# Mutations in a minibinder designed against phosphoribosylformylglycinamidine synthase

The target was phosphoribosylformylglycinamidine synthase from unclassified Elusimicrobiota, possibly a single domain of it.

Target sequence: MIIEIWTKEKYAASEDAGFIGRMAHAGLKVKAARLSRLYRVEGEFSRAEFERLGKELLTDPITEKYSLSQWKPGLKSAWRVEVWLKDSVTDVVGESVKGAIADVLGREPKTVRFGRAYYAACESEPKLKHAVVKTLVNEIVNKFKIEKI

Starting binder sequence: SREEYEQILQLYQQQLANFAADLLEQARQQLANIDDEEDEEDLVAEALRDYHHVARLFRRRIERMERMIREQQQ

Computed backbone of the complex, before any changes:
């Protein structure tokens, strides 16, 4: 199950602007952007248990929202960039979250991986891919995918 | 037992300290590709948000252990 968490619009302006700036320096004009965190949790948990993780552990209820389904941020003509560490690379955030889940639910998941999604309204997938490789990832340790939304 | 919970509490505090060093090293790997000062500042800000998120998770774990230690004293 992937749990997606994002900053509420009221509080998101600084991180959105920072991402837009990084894309601009790589030659891509991004008209609008939103960012999220991803937790891929593998384990035998009920939907109610996954909801509990999203609501009670992983999300700051003041500033953030979560979903067990892919977030639909309402951007037009947009792309979703999903970034993870490669499976062979130690995921320090994922391991910390794995321990926290065990404390909350009383049993450990098999794996937890941490990732990010970047939602970008822009005209050029090839320029987006170039900007991602330049500013968002290190291809030695990261994997990513880009999809139209 | 109380002693077991106190040992776990100390372990969580040590893991949080080690996490900061590991997160900084991961951020340095990404910085090798960045040649603009504003982009470096944004990457650092992104890494700090990751750190604060994990630190909040450890604080919840610490608070849970402190509660369990307190309940053992009753």
């Amino acid at each position: 199950m992937i749990i997606e968490i994002w900053t509420k619009e009221k509080y998101a302006a600084s991180e959105d602007a920072g991402f837009i700036g990084r894309m601009a320096h790589a030659g891509l004009k991004v008209k609008a952007a939103r960012l999220s965190r991803l937790y891929r949790v593998e384990g035998e948990f009920s939907r109610a248990e996954f909801e509990r993780l999203g609501k009670e552990l992983l999300t700051d209820p003041i500033t953030e929202k979560y979903s067990l389904s892919q977030w639909k941020p309402g951007l037009k003509s947009a792309w979703r960039v999903e970034v993870w560490l490669k499976d062979s690379v130690t995921d320090v955030v994922g391991e910390s979250v794995k321990g926290a889940i065990a404390d909350v639910l009383g049993r450990e998941p098999k794996t937890v991986r941490f990732g990010r999604a970047y939602y970008a309204a822009c005209e050029s997938e090839p320029k987006l891919k170039h900007a991602v490789v330049k500013t968002l990832v290190n291809e030695i340790v990261n994997k990513f995918k880009i999809e139209k939304i | 037992s109380r002693e077991e919970y106190e040992q776990i509490l100390q372990l969580y505090q040590q893991q949080l300290a080690n996490f900061a060093a590991d997160l900084l090293e991961q951020a340095r790997q990404q910085l090798a590709n960045i040649d603009d000062e504003e982009d470096e500042e944004d990457l650092v800000a992104e890494a700090l948000r990751d750190y604060h998120h994990v630190a909040r998770l450890f604080r919840r774990r610490i608070e849970r252990m402190e509660r369990m230690i307190r309940e053992q004293q009753q």

Every structure and binding outcome described here was predicted computationally rather than measured.

## 1. N33F and R56L

The takeaway for N33F with R56L was that predicted binding deteriorated relative to the starting design, which remained the current lead. Binder N33, in helix 1, had grazed target K134, V137 and N138, while R56, in helix 2, lay near the like-charged target R37. Although leucine removed that charge, the variant could not be placed confidently, and neither mutation could be singled out.

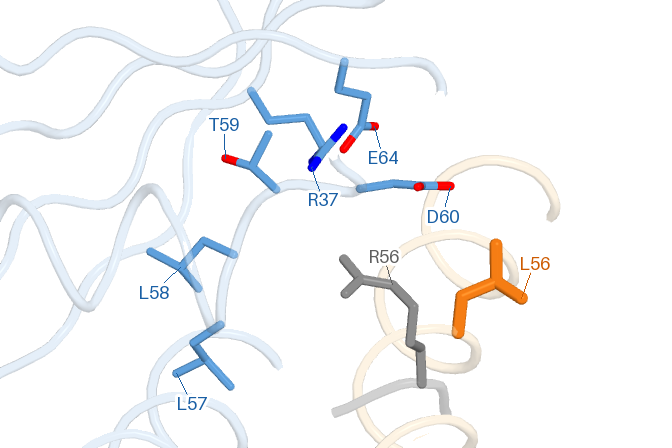
R56L near target R37, L57, L58 and D60, with the old side chain gray, the new one orange and target residues blue. Dashes in these pictures mark polar contacts in a single prediction; the text goes by what most predictions agree on, which may be fewer bonds.

## 2. D22Y and D42I

D22Y and D42I were tried together, and modelled binding dropped. Binder D22 (helix 1) had rested against target V92, and D42 (helix 2) against target G18 and R22, forming a salt bridge with the arginine. The bulkier, uncharged replacements may have fitted poorly, but no reliable pose emerged to test this. Both were discarded.

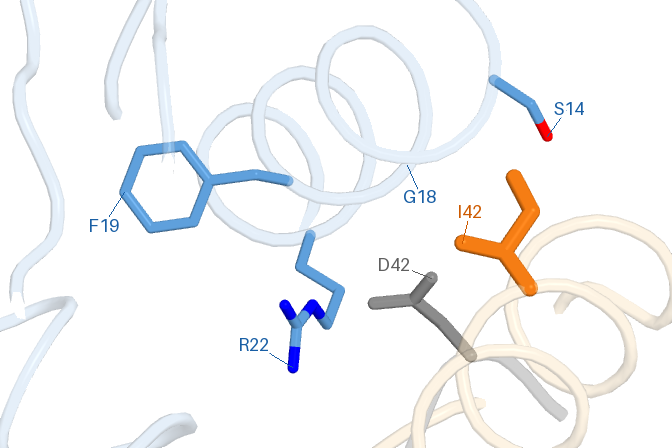
D42I beside target G18, F19 and R22.

## 3. F19Q

For the F19Q variant, predicted affinity stayed about level with the current lead. In helix 1, the phenylalanine had covered target V92 and V93. Glutamine retained V92 and hydrogen-bonded to target S96, which binder F58 no longer contacted. A polar bond may have offset the lost hydrophobic packing. F19 was retained.

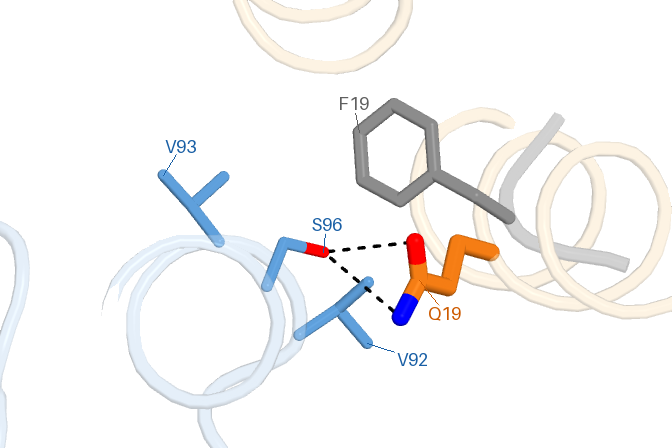
F19Q with target V92, V93 and S96.

## 4. E40R and D42A

Two mutations were made in helix 2, E40R and D42A, with little change in predicted binding. Binder position 40 had no stable target contact in either form. A42 still touched target R22 but gave up the salt bridge, and binder D39 lost its contacts with target R22 and H25. The bridge therefore seemed dispensable in this setting. The current lead was unchanged.

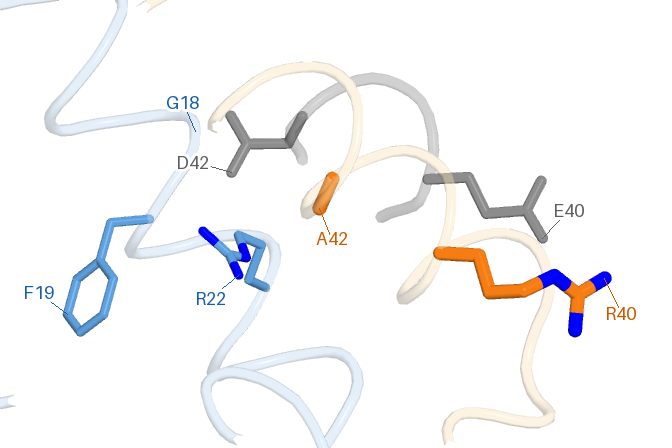
D42A and E40R, shown with target G18, F19 and R22.

## 5. F19H and N33R

F19H and N33R were together expected to lower affinity and were not kept. Histidine put a polar ring where binder F19 had met target V92 and V93, and arginine added a positive charge near target K134. The resulting pose was uncertain. Since glutamine had been tolerated at position 19, polarity there was an insufficient explanation.

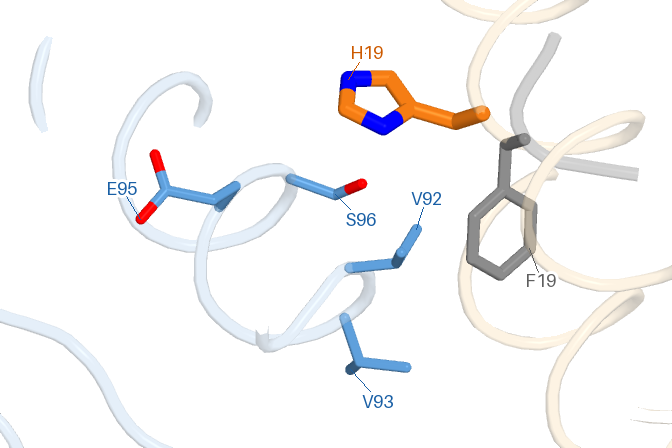
F19H near target V92, V93, E95 and S96.

## 6. D22E and R64N

With D22E and R64N, predicted binding held roughly steady. Binder E22 lay against target V92 as the shorter aspartate had, and N64, in helix 2, gave up only a marginal contact with target D103. Such small differences were consistent with the outcome, and the current lead stood.

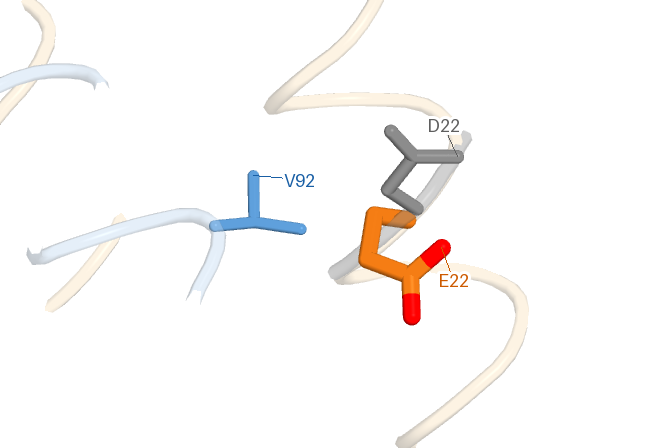
D22E against target V92.

## 7. E38Y and D39V

When E38Y and D39V were tried, modelled binding rose. At the start of helix 2, binder E38 had only brushed target H25. Y38 lay along a target helix over G21, R22 and H25 and hydrogen-bonded to the backbone of A17 and G18. Glycines leave a helix surface exposed, which plausibly suited a flat ring with a hydroxyl. Binder V39 gave up the aspartate's contacts with target H25, kept target R22 and reached T135. The pair entered the current lead, with their separate contributions unresolved.

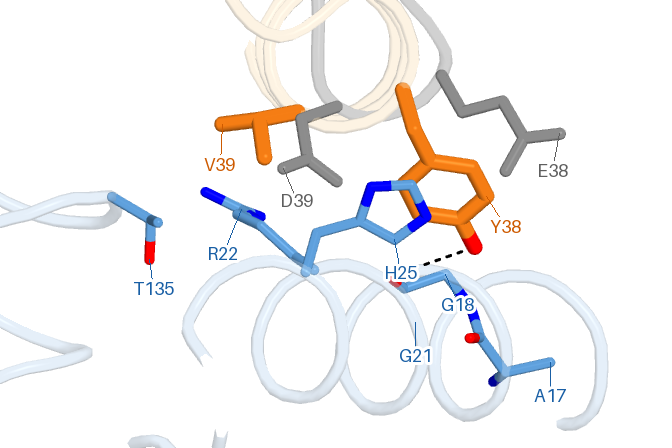
E38Y and D39V with target A17, G18, G21, R22, H25 and T135.

## 8. D36N and E46F

For the D36N/E46F variant, predicted affinity fell sharply, and the current lead was kept. Binder D36, in the loop between the helices, had hydrogen-bonded to target H25. Binder E46, in helix 2, had formed a salt bridge with target R22, leaned on R116 and hydrogen-bonded to Y118. Phenylalanine could supply neither polar interaction, a possible reason that no dependable pose was found, though D36N may have contributed.

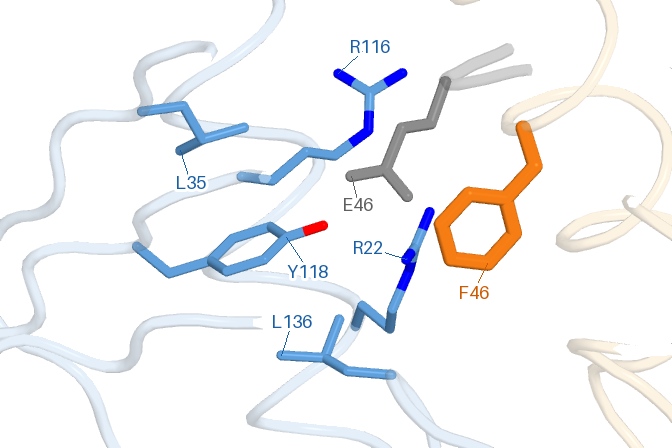
E46F among target R22, L35, R116 and Y118.

## 9. L57I

A single mutation, L57I, was made in helix 2, and the outcome was an improvement in predicted binding. Both isomers packed against the target's own L57. Elsewhere, binder D50 gained a salt bridge to target R37, and binder R49 engaged target E15 and R37, while binder V54 left target V93. The β-branched side chain may have reseated the helix against the target's strands. L57I was carried forward.

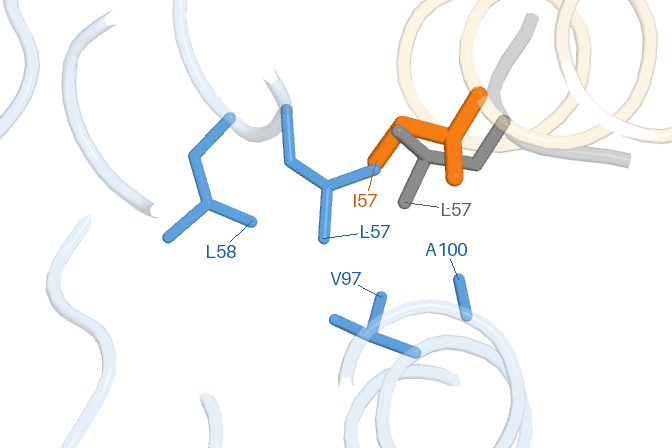
L57I with target L57, L58, V97 and A100.

## 10. D36N and E46Y

D36N with E46Y was expected to lower affinity greatly and was dropped. Binder E46 now bridged both target R22 and R116, and tyrosine offered a hydroxyl but no compensating charge. Again the binder could not be positioned with confidence. Because both aromatic substitutions came with D36N, which altered the binder's partner for target H25, the two positions could not be disentangled.

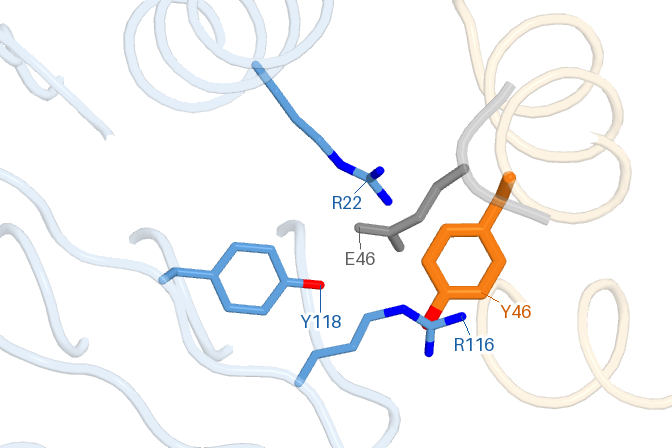
E46Y near target R22, R116 and Y118.

## 11. L23H and R60Q

The result for L23H and R60Q was better predicted binding, and both joined the current lead. In helix 1, binder position 23 traded a faint contact with target V93 for one with V92. In helix 2, Q60 preserved the arginine's hydrogen bond to the target E56 backbone. These contacts did not explain the gain, which may have arisen nearby: binder R56 bonded to the target L57 backbone, and binder I57 reached target V97.

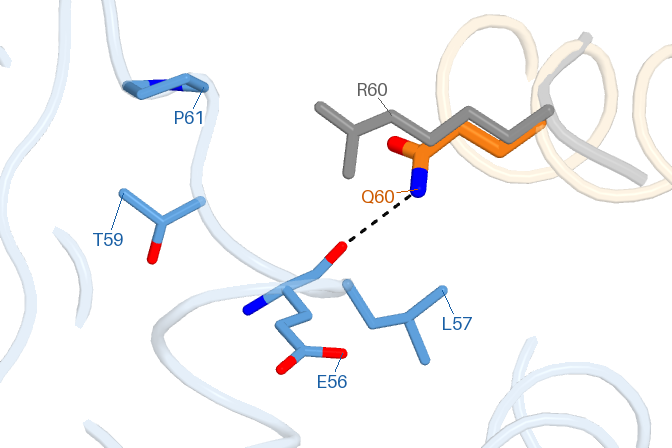
R60Q beside target E56, L57, T59 and P61.

## 12. R49K and F58M

R49K and F58M were tried in helix 2, and modelled binding dropped steeply. Binder K49 formed a salt bridge with target E15 but lacked the arginine's backbone hydrogen bond with target R37. Binder M58 scarcely reached target S96, on which the phenylalanine had rested, and binder F19 and I57 lost target S96 and V97, respectively. Packing along this target helix apparently loosened. Neither mutation was adopted.

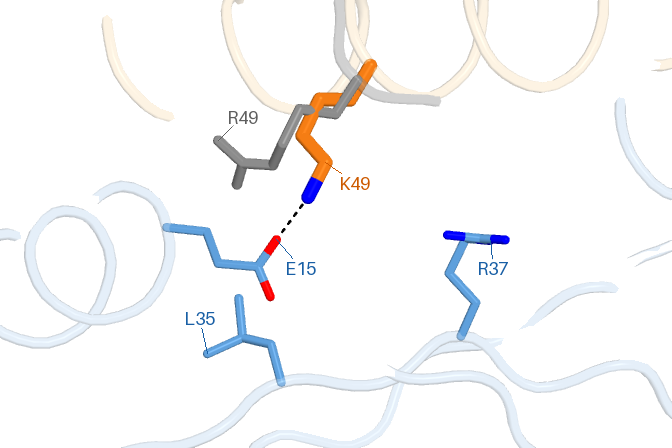
R49K with target E15, L35 and R37.

## 13. F58D

For the F58D variant, predicted affinity fell below that of the current lead, which stayed in place. The short, charged aspartate made no lasting target contact, and binder F19 and I57 again lost target S96 and V97. This suggested that the ring supported its neighbors' packing as well as its own.

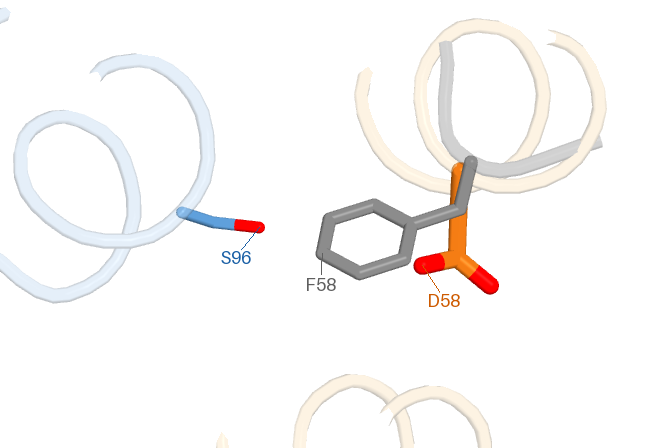
F58D near target S96.

## 14. F58V

The mutation F58V brought a large decline in predicted binding and was discarded. Valine also fell short of the target, and binder F19 again lost target S96. Hydrophobicity alone thus seemed insufficient without the ring's size and shape. The contacts did not clearly explain why valine fared worse than aspartate.

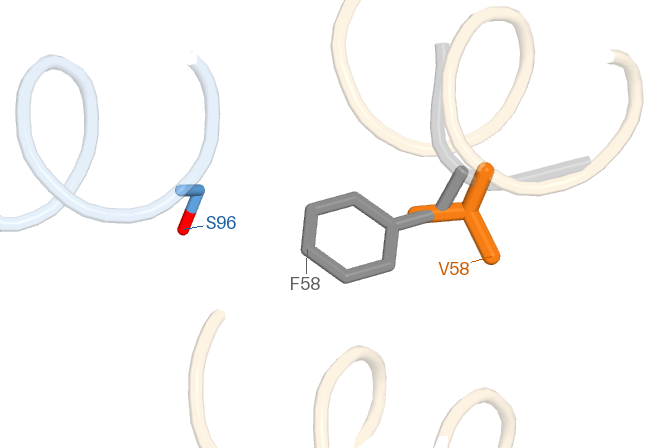
F58V near target S96.

## 15. R49D

R49D was expected to leave affinity largely intact. Binder D49 replaced the arginine's contacts at target E15 and R37 with salt bridges to R37 and R116, while binder Y38 lost target A17 and G21. Gains and losses may have balanced, as this site offered partners of both charges. R49 was retained.

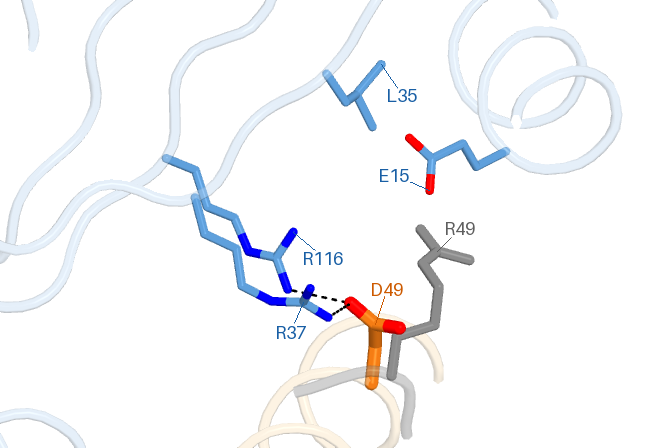
R49D among target E15, L35, R37 and R116.

## 16. H53R

The takeaway for H53R was that predicted binding held about steady. In helix 2, the histidine had packed against target R37 and Y39 and hydrogen-bonded to the latter. Arginine left Y39, bonded to target T7 and formed salt bridges with target E15 and E64. Its proximity to the positive target R37 may have cancelled those gains, and the current lead kept H53.

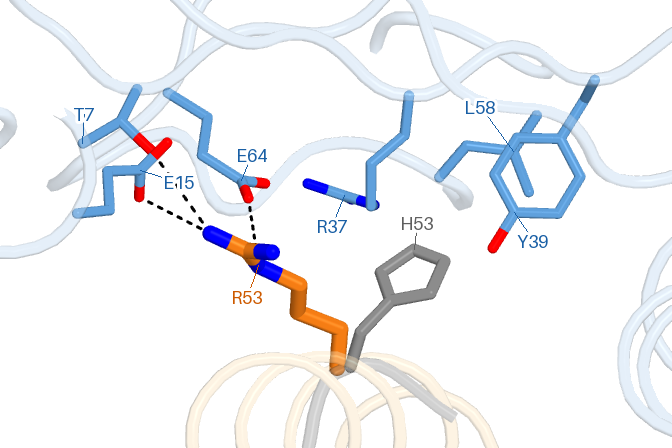
H53R with target T7, E15, R37, Y39 and E64.

## 17. D36L and R56K

D36L and R56K were tried, and modelled binding fell far below the current lead, so neither was kept. Binder L36 still touched target H25 but could not hydrogen-bond to it. Binder K56 formed a salt bridge with target D60 but lost the arginine's bonds to the backbone of target L57 and L58. A guanidinium can reach several carbonyls at once more readily than lysine's amine. Either loss could have mattered.

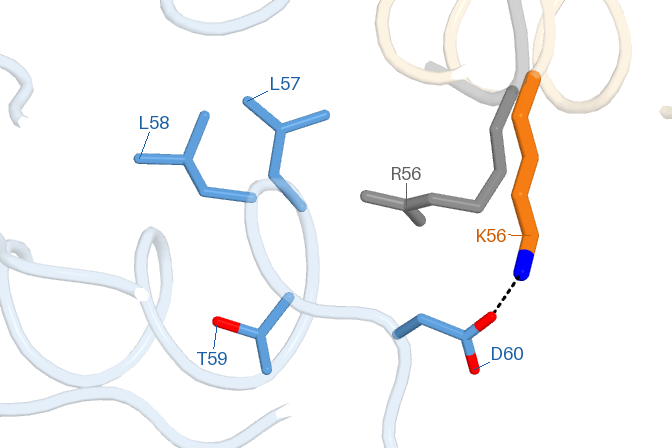
R56K beside target L57, L58, T59 and D60.

## 18. I8T and I34F

For the I8T/I34F variant, predicted affinity rose, and it became the current lead. Binder position 8, in helix 1, had no persistent target contact before or after. In the binder's loop, I34 had only skimmed target K134, whereas F34 spread across K134, T135 and L136, and binder N33 settled against target N138. The added surface was a plausible cause, although I34F was not tested alone.

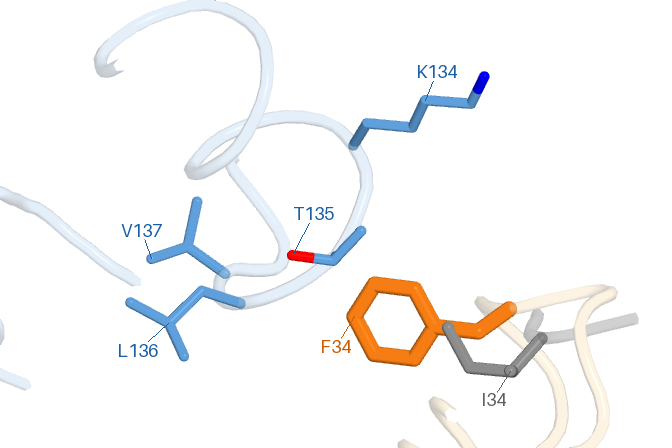
I34F with target K134, T135, L136 and V137.

## 19. D50Y

The mutation D50Y, in helix 2, led to a marked decline in predicted binding and was not adopted. Binder D50 had paired with target R37 and R116 and rested against F114, all on strands. The tyrosine variant yielded no trustworthy pose, probably because a bulky neutral ring could neither fit there nor balance the two arginines.

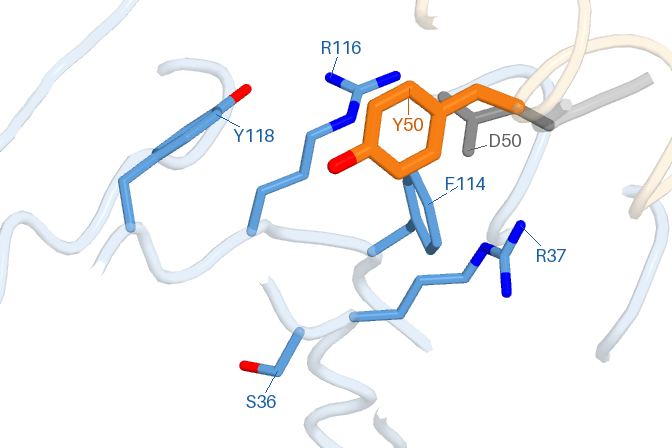
D50Y laid onto the earlier design's pose, near target R37, F114, R116 and Y118.

## Final design and target preferences

The best design was variant 18, which carried I8T, L23H, I34F, E38Y, D39V, L57I and R60Q. It had a confidently modelled interface and was predicted to bind far better than the starting design.

Final binder sequence: SREEYEQTLQLYQQQLANFAADHLEQARQQLANFDDEYVEEDLVAEALRDYHHVARIFRQRIERMERMIREQQQ

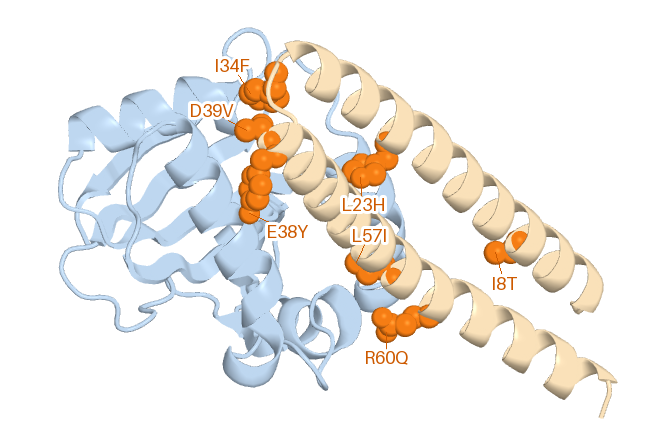
The final complex, with the target pale blue, the binder pale orange and side chains differing from the start as orange spheres.

The predictions favored a binder with acidic residues facing the target's arginines: D50 against R37 and R116 and, on less direct evidence, E46 against R22 and R116. On one side of this charged center, they favored binder I57 against target L57 and V97, and F58 against target S96. On the other, they favored aromatic binder residues, Y38 along target A17 to H25 and F34 on target K134 to L136, with V39 nearby, although these arrived in paired mutations.

Binder D36 and R56, hydrogen-bonding to target H25 and the target L57–L58 backbone respectively, appeared worth preserving, though neither was mutated alone. Binder positions 19, 49 and 53 accepted certain polar or charged alternatives, but extra salt bridges alone brought no predicted gain. The predictions argued against aromatic replacements for binder D50 and probably E46, and against smaller or more flexible side chains in place of F58.